# Designing a minibinder for a Notoacmeibacter metal-binding protein

An isoleucine, set in a strand just after a glycine flanked by arginines, marks the site on the target, a metal-binding protein from Notoacmeibacter. A 65-residue minibinder meets this site with its first strand, its first helix and nearby loops. All structures and binding changes here are computed predictions, not laboratory observations.

Target sequence: MSNDPSINADREGTLLLCRLCWEESGAVVDRWKKRAAKSGIQVQMVDCMAACDHGPSGALAAPGAWTYLLGHLKEADGDALFWGATALARSKDGLLPWDYRPARYRKIIRGRIPPIAAGQ

Starting binder: GKTYRFPGEIEVFGKDIKMAIKMLIYLAKQEGNEKLAELLKKIEEIIKEKKFDGKTYKITVEEEN

Predicted complex (target, then binder):
């Protein structure tokens, strides 16, 4: 299904992964990076200091959108995560849509952060 | 010293506050807001030894002049 390029063609969702949480899961990370390249999603590794109580951890982000903090992630969450990164990037209000949201998100969302204004 | 106003509320479980602060620092840097990033690093130092319960917390960072 082609996207409408006249509306949001350059908005990209990002799946952020805690570098420490995922350091021994290289095969999963590599597979998700390949999937992201085909889907217009970015996968970025970030440093994390608080992963031990809610890991494996990550986040969903997109320009102008809320950032959703995720924990208790599993390899099997790929479909939900890629749905979420896409849906967040395409959202009009910058929130992860409730429509068609995988039930898995009830267990993995740890919080959300409003968009941060650009620095001056 | 200054504080920086965050334009909304962060909603997070108490045990995830430290993760939220780390993500805020990352996001502030991505937006080029180095002043906010440095303030958040100071807040991170203050809270790193604190314990938080399982309740949800709302966090505001404000600039007041």
């Amino acid at each position: 299904m082609s996207n409408d390029p006249s509306i949001n063609a350059d908005r990209e969702g990002t799946l952020l992964l805690c570098r420490l949480c995922w350091e021994e899961s290289g095969a999963v990370v590599d597979r998700w990076k390949k999937r992201a390249a085909k889907s217009g999603i970015q996968v970025q590794m970030v440093d994390c200091m608080a992963a031990c109580d809610h890991g494996p951890s990550g986040a969903l982000a997109a320009p102008g959108a809320w950032t959703y903090l995720l924990g208790h992630l599993k390899e099997a969450d790929g479909d939900a995560l890629f749905w979420g990164a896409t849906a967040l990037a395409r959202s009009k209000d910058g929130l992860l849509p409730w429509d068609y949201r995988p039930a898995r998100y009830r267990k993995i969302i740890r919080g959300r952060i409003p968009p941060i204004a650009a620095g001056q | 010293g200054k504080t920086y106003r965050f334009p909304g509320e962060i909603e997070v479980f108490g045990k995830d506050i430290k993760m939220a602060i780390k993500m805020l620092i990352y996001l502030a840097k991505q937006e080029g807001n180095e002043k906010l990033a440095e303030l958040l690093k100071k807040i991170e130092e203050i809270i790193k030894e604190k314990k938080f319960d399982g309740k949800t917390y709302k966090i505001t960072v404000e600039e007041e002049n």

Each mutant is made from the current lead, initially the starting binder. All mutations are in the binder, and they carry forward only where stated.

Problem 1. Is binding gained or reduced with E11D+L24F? Binder E11 forms a backbone hydrogen bond and a salt bridge with target R112, while L24, in the first helix, rests against target I113 and I116. Solution: Neither; predicted binding is about unchanged. D11 gives up the R112 bonds and only grazes target R110, while F24 keeps the leucine's partners. The R112 bonds seem dispensable here, unless F24 compensates.

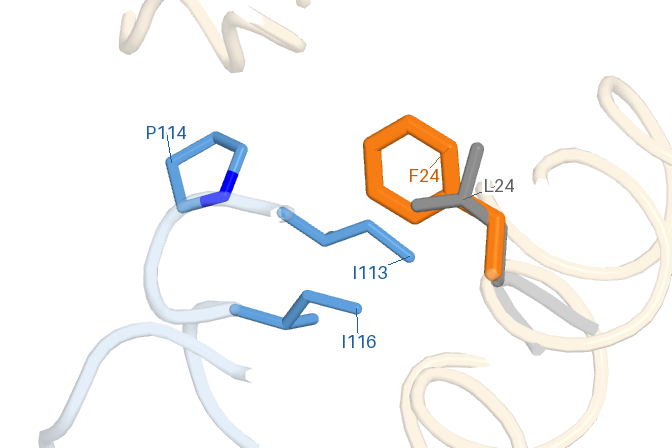
L24F beside target I113, P114 and I116, with the old side chain gray, the new one orange and target residues blue. These views use one predicted model apiece and draw its polar contacts as dashes; some don't hold up in repeat predictions, and the text doesn't count them.

Problem 2. Predict the consequence of E62D for target engagement. Binder E62 lies in a loop without lasting target contact. Solution: Probably no change in engagement. D62 also stays clear of the target and preserves the charge.

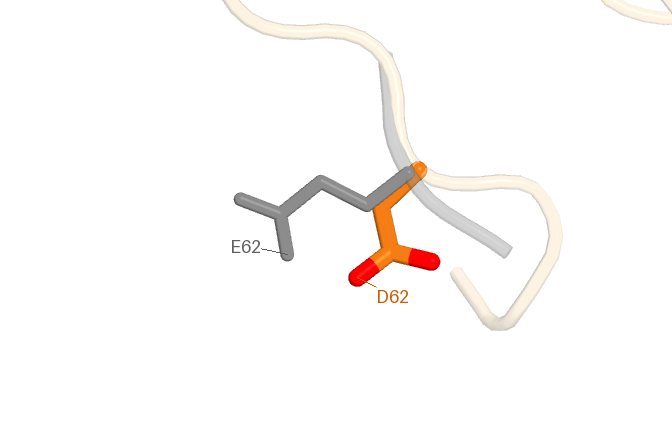
E62D, with no target residue near enough to draw.

Problem 3. If the binder carried G8L+E9T, would its binding get stronger? Both loop residues brush target P114, and E9 also skims target W66 and R112. Solution: No, predicted binding stays about the same. L8 settles against P114 and T9 only brushes it, but binder F6 loses P114 and L24 loses target I116, so gains and losses may cancel.

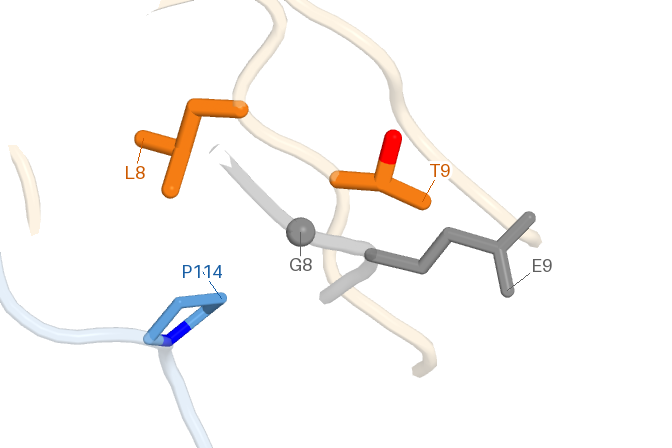
G8L+E9T near target P114, with the old binder laid onto the new pose.

Problem 4. Is E31A expected to increase affinity? Binder E31, in the first helix, touches target I116 and forms a backbone hydrogen bond with target G119. Solution: No change is expected. A31 loses the I116 contact but keeps the hydrogen bond, which needs no particular side chain.

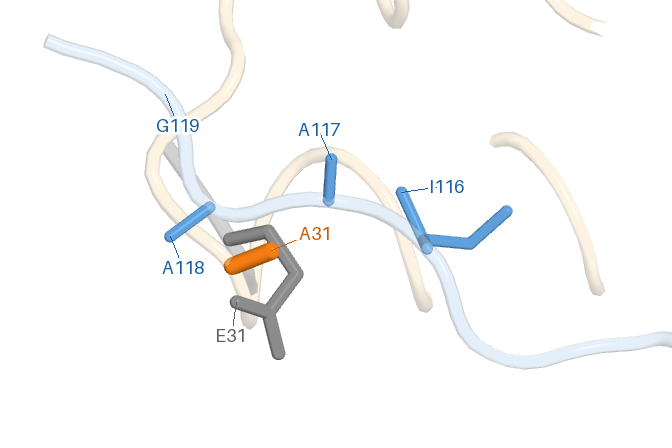
E31A beside target I116, A117, A118 and G119.

Problem 5. Weaker or stronger: the binder with E11M+F13Y? On the binder's first strand, E11 bonds to target R112 and F13 lies against target R110. Solution: Neither, by prediction. M11 keeps the backbone bond without the salt bridge, and Y13 still lies against R110. Strand pairing and an aromatic ring apparently suffice.

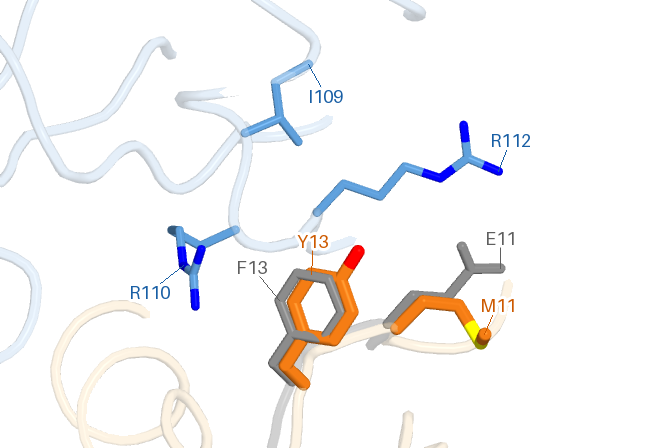
E11M+F13Y with target I109, R110 and R112.

Problem 6. Would you expect K15S+T60V to destabilise the complex? Both are loop positions: K15 lightly touches target H54 and R110, and T60 has no regular partner. Solution: No, predicted stability stays about the same. S15 gains a hydrogen bond to H54 as binder D16 loses its own, plausibly an even trade. V60 remains off the interface.

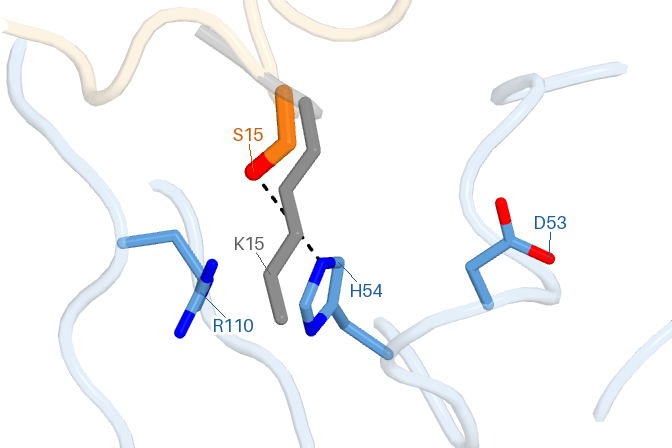
K15S near target D53, H54 and R110.

Problem 7. Is binding gained or reduced with G54D? Binder G54 sits in a loop and makes no steady contact with the target. Solution: Gained, by a large predicted margin, and this mutant becomes the current lead. The contacts do not explain it: D54 has no steady partner in this model, and binder I10 and M19 lose target I113 and L69, respectively. Aspartate might restrain the loop or attract the target's arginines from a distance.

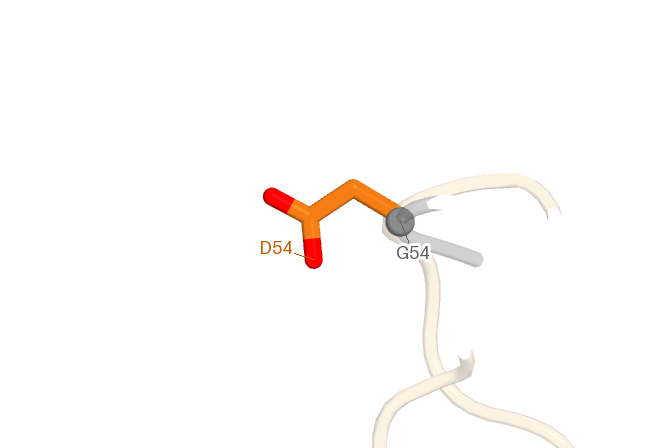
G54D, with no target residue close enough to show.

Problem 8. Predict the consequence of E31A for target engagement, now alongside D54. In the current lead, E31 rests against target I116. Solution: Probably no change in engagement. A31 touches I116 and makes a backbone hydrogen bond to target G119, again suggesting that the glutamate side chain adds little.

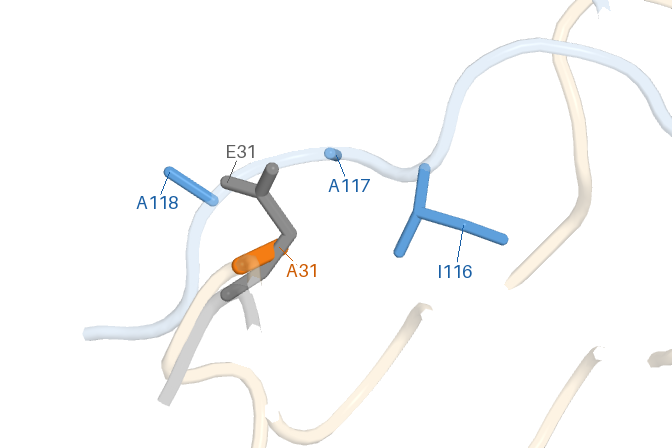
E31A beside target I116, A117 and A118.

Problem 9. If the binder carried G8N+Y26K, would its binding get stronger? G8 grazes target P114, while Y26, in the first helix, covers target L16 and V46 and hydrogen-bonds to target Q44. Solution: No, it is predicted to weaken greatly. K26 retains only V46, although N8 reaches target W66 and binder D54 gains a salt bridge to target R110. Replacing a ring with a charge over nonpolar surface is the likelier cause, but N8 may contribute.

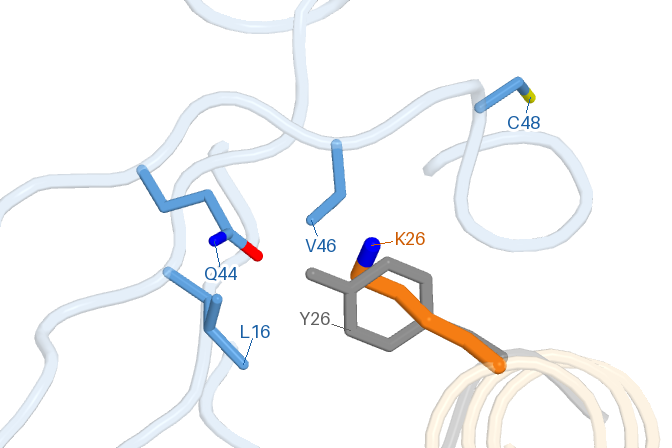
Y26K with target L16, Q44, V46 and C48.

Problem 10. Is F13L+L36V expected to increase affinity? F13 lies against target R110 and bonds to its backbone, and L36, in the second helix, touches target I116. Solution: No; a large decrease is expected. No reliable bound structure emerges. Leucine lacks a flat ring to lay against arginine, and valine is shorter than leucine and less suited to helices, so either mutation could be responsible.

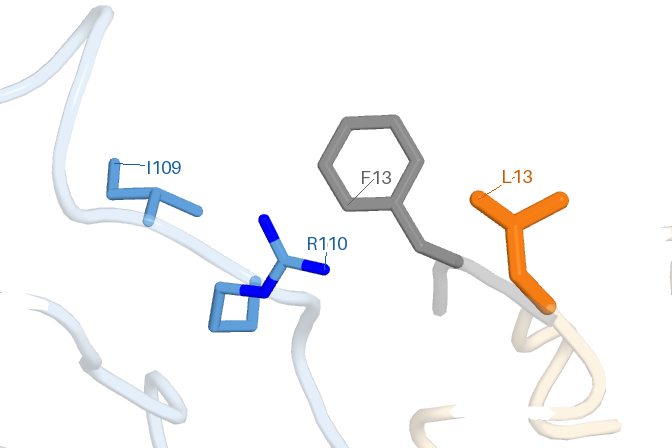
F13L beside target I109 and R110.

Problem 11. Weaker or stronger: the binder with K22D? K22, in the first helix, contacts target C48. Solution: Weaker, by prediction. D22 still touches C48 and binder I10 regains target I113, so the contacts offer no explanation. Aspartate's low helix propensity is a possible cause.

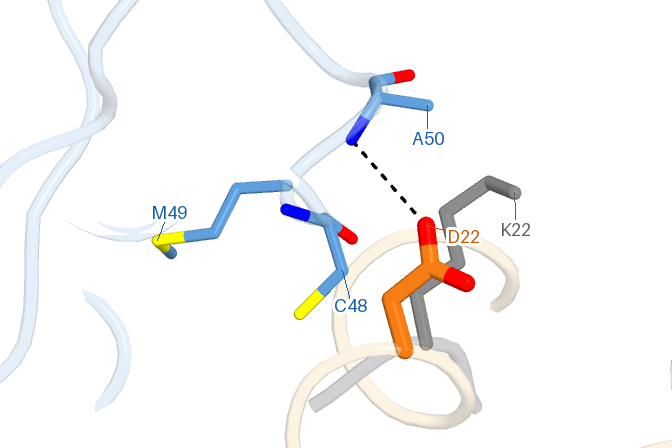
K22D near target C48, M49 and A50.

Problem 12. Would you expect F6L+K58R to destabilise the complex? Loop residue F6 leans on target P114, while K58, on the second strand, is off the interface. Solution: No, the complex is predicted to be stabilised, and both mutations join the current lead. L6 keeps P114 and R58 finds no steady partner. Leucine may fit the proline more comfortably, but the contacts do not show why binding should improve, and neither mutation is tested alone.

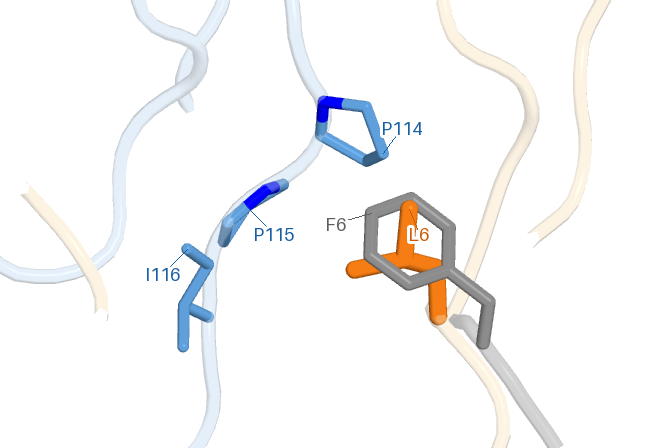
F6L beside target P114, P115 and I116.

Problem 13. Is binding gained or reduced with K18R+K22E? In the first helix, K18 has no lasting target contact and K22 now touches target M49. Solution: Neither; predicted binding holds about level. R18 stays clear and E22 only skims target C48. Negative charge seems tolerable at binder position 22, perhaps because glutamate suits a helix better than aspartate does.

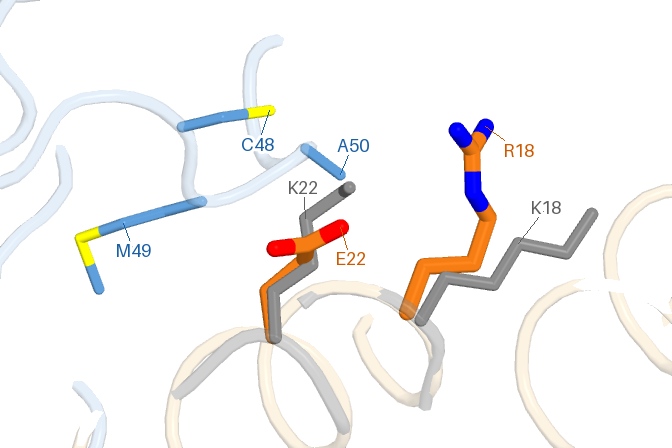
K18R+K22E with target C48, M49 and A50.

Problem 14. Predict the consequence of I10L+N33G for target engagement. Strand residue I10 touches target P114, while loop residue N33 hydrogen-bonds to the backbone of target A117 and contacts target G119. Solution: Much weaker engagement is predicted. L10 shifts to target I113, and G33 loses both contacts, though binder K2 picks up G119. Losing the asparagine's grip or isoleucine's strand-favoring branch could explain the drop.

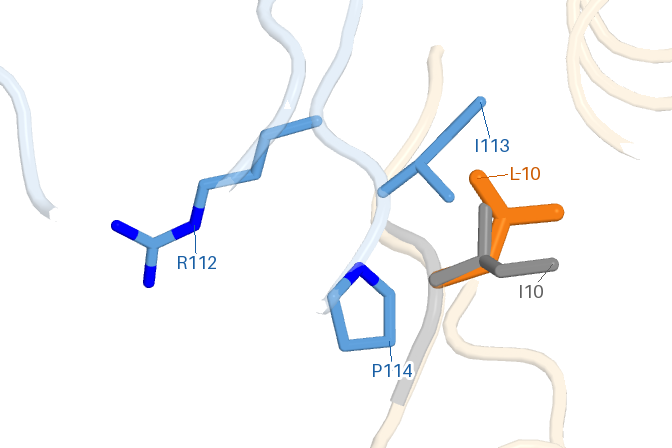
I10L beside target R112, I113 and P114.

Problem 15. If the binder carried F13P+M23L, would its binding get stronger? F13 meets target R110 through ring and backbone, and M23 reaches from the first helix among target L16, T67, L69 and I113. Solution: No, predicted binding weakens sharply, and the binder cannot be placed with confidence. Proline lacks the amide hydrogen used in strand pairing, and branched leucine may not fit where flexible methionine does. Their effects cannot be separated.

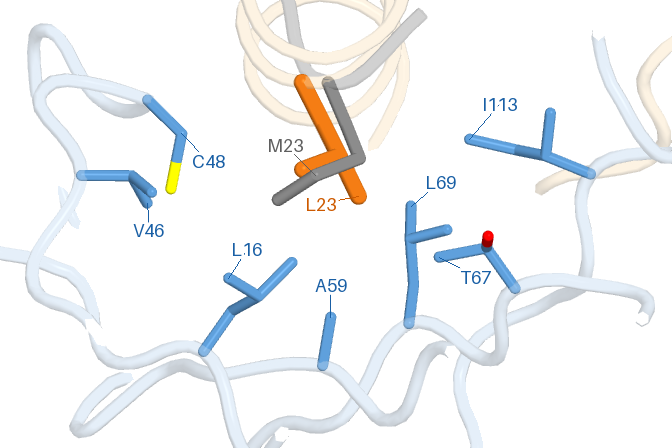
M23L among target L16, V46, C48, A59, T67, L69 and I113.

Problem 16. Is E9Q+M23Q expected to increase affinity? E9 only brushes target W66, R112 and P114, whereas M23 nestles among target L16, T67, L69 and I113. Solution: No; a steep decrease is expected, with no dependable bound arrangement. Burying a polar amide at position 23 in a largely nonpolar pocket is the more plausible cause, though E9Q is not ruled out.

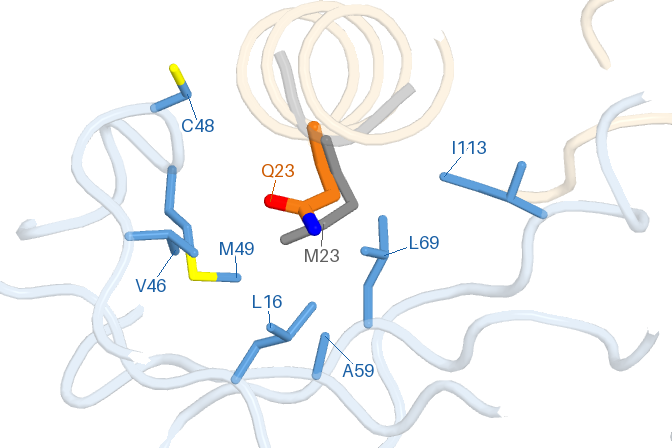
M23Q among target L16, V46, C48, M49, A59, L69 and I113.

Problem 17. Weaker or stronger: the binder with K2L+I10N? K2, near the binder's N terminus, grazes target Q120, and I10 rests on target P114. Solution: Far weaker, by prediction. L2 has no steady partner, N10 turns to target W66, and binder E11 loses its hold on target R112. Since E11D+L24F tolerates losing the R112 bonds, a wider disturbance of the strand by asparagine may be involved.

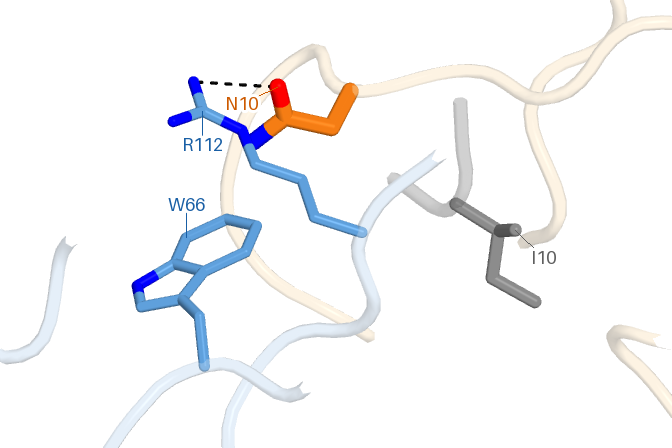
I10N near target W66 and R112, with the old binder laid onto the new pose.

Problem 18. Would you expect K18I+L27F to destabilise the complex? K18 is off the interface, while L27, on the same helix, fits against target T67, I113 and I116. Solution: Yes, severe destabilisation is predicted, and no trustworthy pose is found. Phenylalanine may be too bulky for this space, although I18 could also disturb the helix.

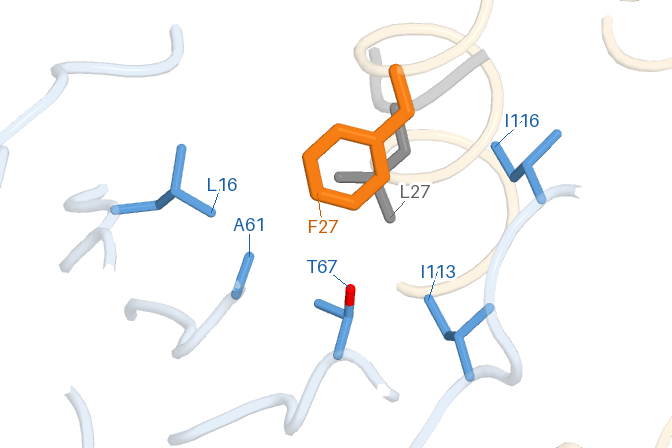
L27F among target L16, A61, T67, I113 and I116.

Problem 19. Is binding gained or reduced with K15E+L24A? K15 lies against target H54, and L24 against target I113 and I116. Solution: Gained, by prediction, and both mutations enter the current lead. E15 adds a hydrogen bond to H54, and A24 keeps only I113. Binder L6 reaches I116 and binder M23 and Y26 reach target C48, while K22 leaves target M49 and Y26 leaves target L16. The new bond, a resettling of the helix, or both may account for the gain.

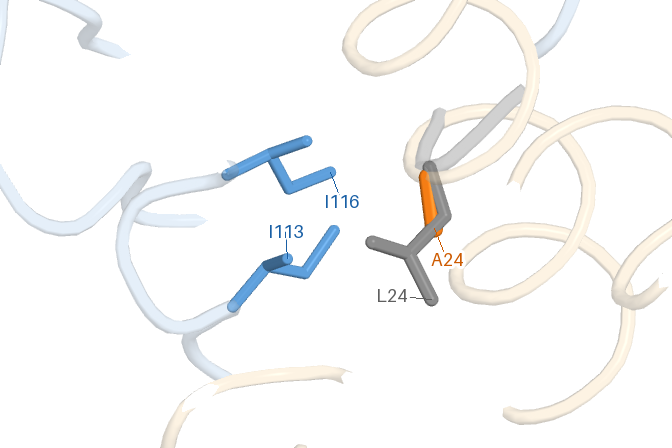
L24A beside target I113 and I116.

The best design overall carries F6L+K15E+L24A+G54D+K58R. It is predicted to bind far better than the starting binder, with a confidently modelled interface.

Final sequence: GKTYRLPGEIEVFGEDIKMAIKMAIYLAKQEGNEKLAELLKKIEEIIKEKKFDDKTYRITVEEEN

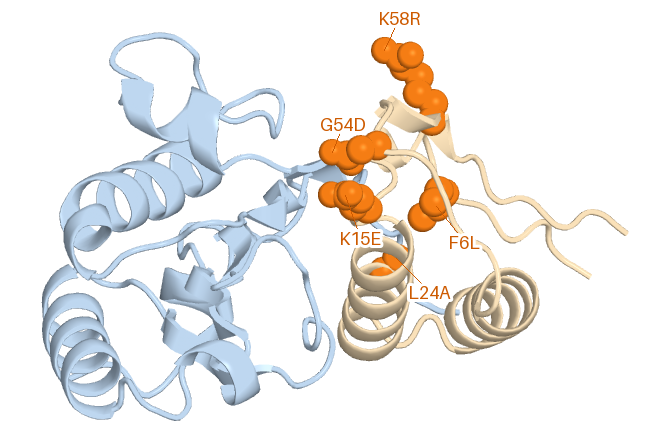
The whole final complex, with the target pale blue, the binder pale orange and side chains that differ from the start as orange spheres.

What does this target want from a binder? The predictions favor a helix that lays M19, M23, Y26 and L27 across the largely nonpolar surface around target L16, V46, L69 and I113. That means flexible methionine at 23, leucine at 27 and a tyrosine at 26 that can bond to target Q44, while alanine is enough at 24. They also favor a strand paired with target R110 and R112, bearing isoleucine at 10 and an aromatic ring at 13.

Around this core, the best design places acidic side chains: E15 bonds to target H54, and D16 and D54 form salt bridges with target R110. Binder L6, N33 and L36 hold the target loop from P114 to G119.

The predictions disfavor aspartate at binder position 22. They also argue against leucine or proline at 13, leucine or glutamine at 23, lysine at 26, phenylalanine at 27, leucine or asparagine at 10, glycine at 33 and valine at 36, although each of these is seen only alongside another mutation.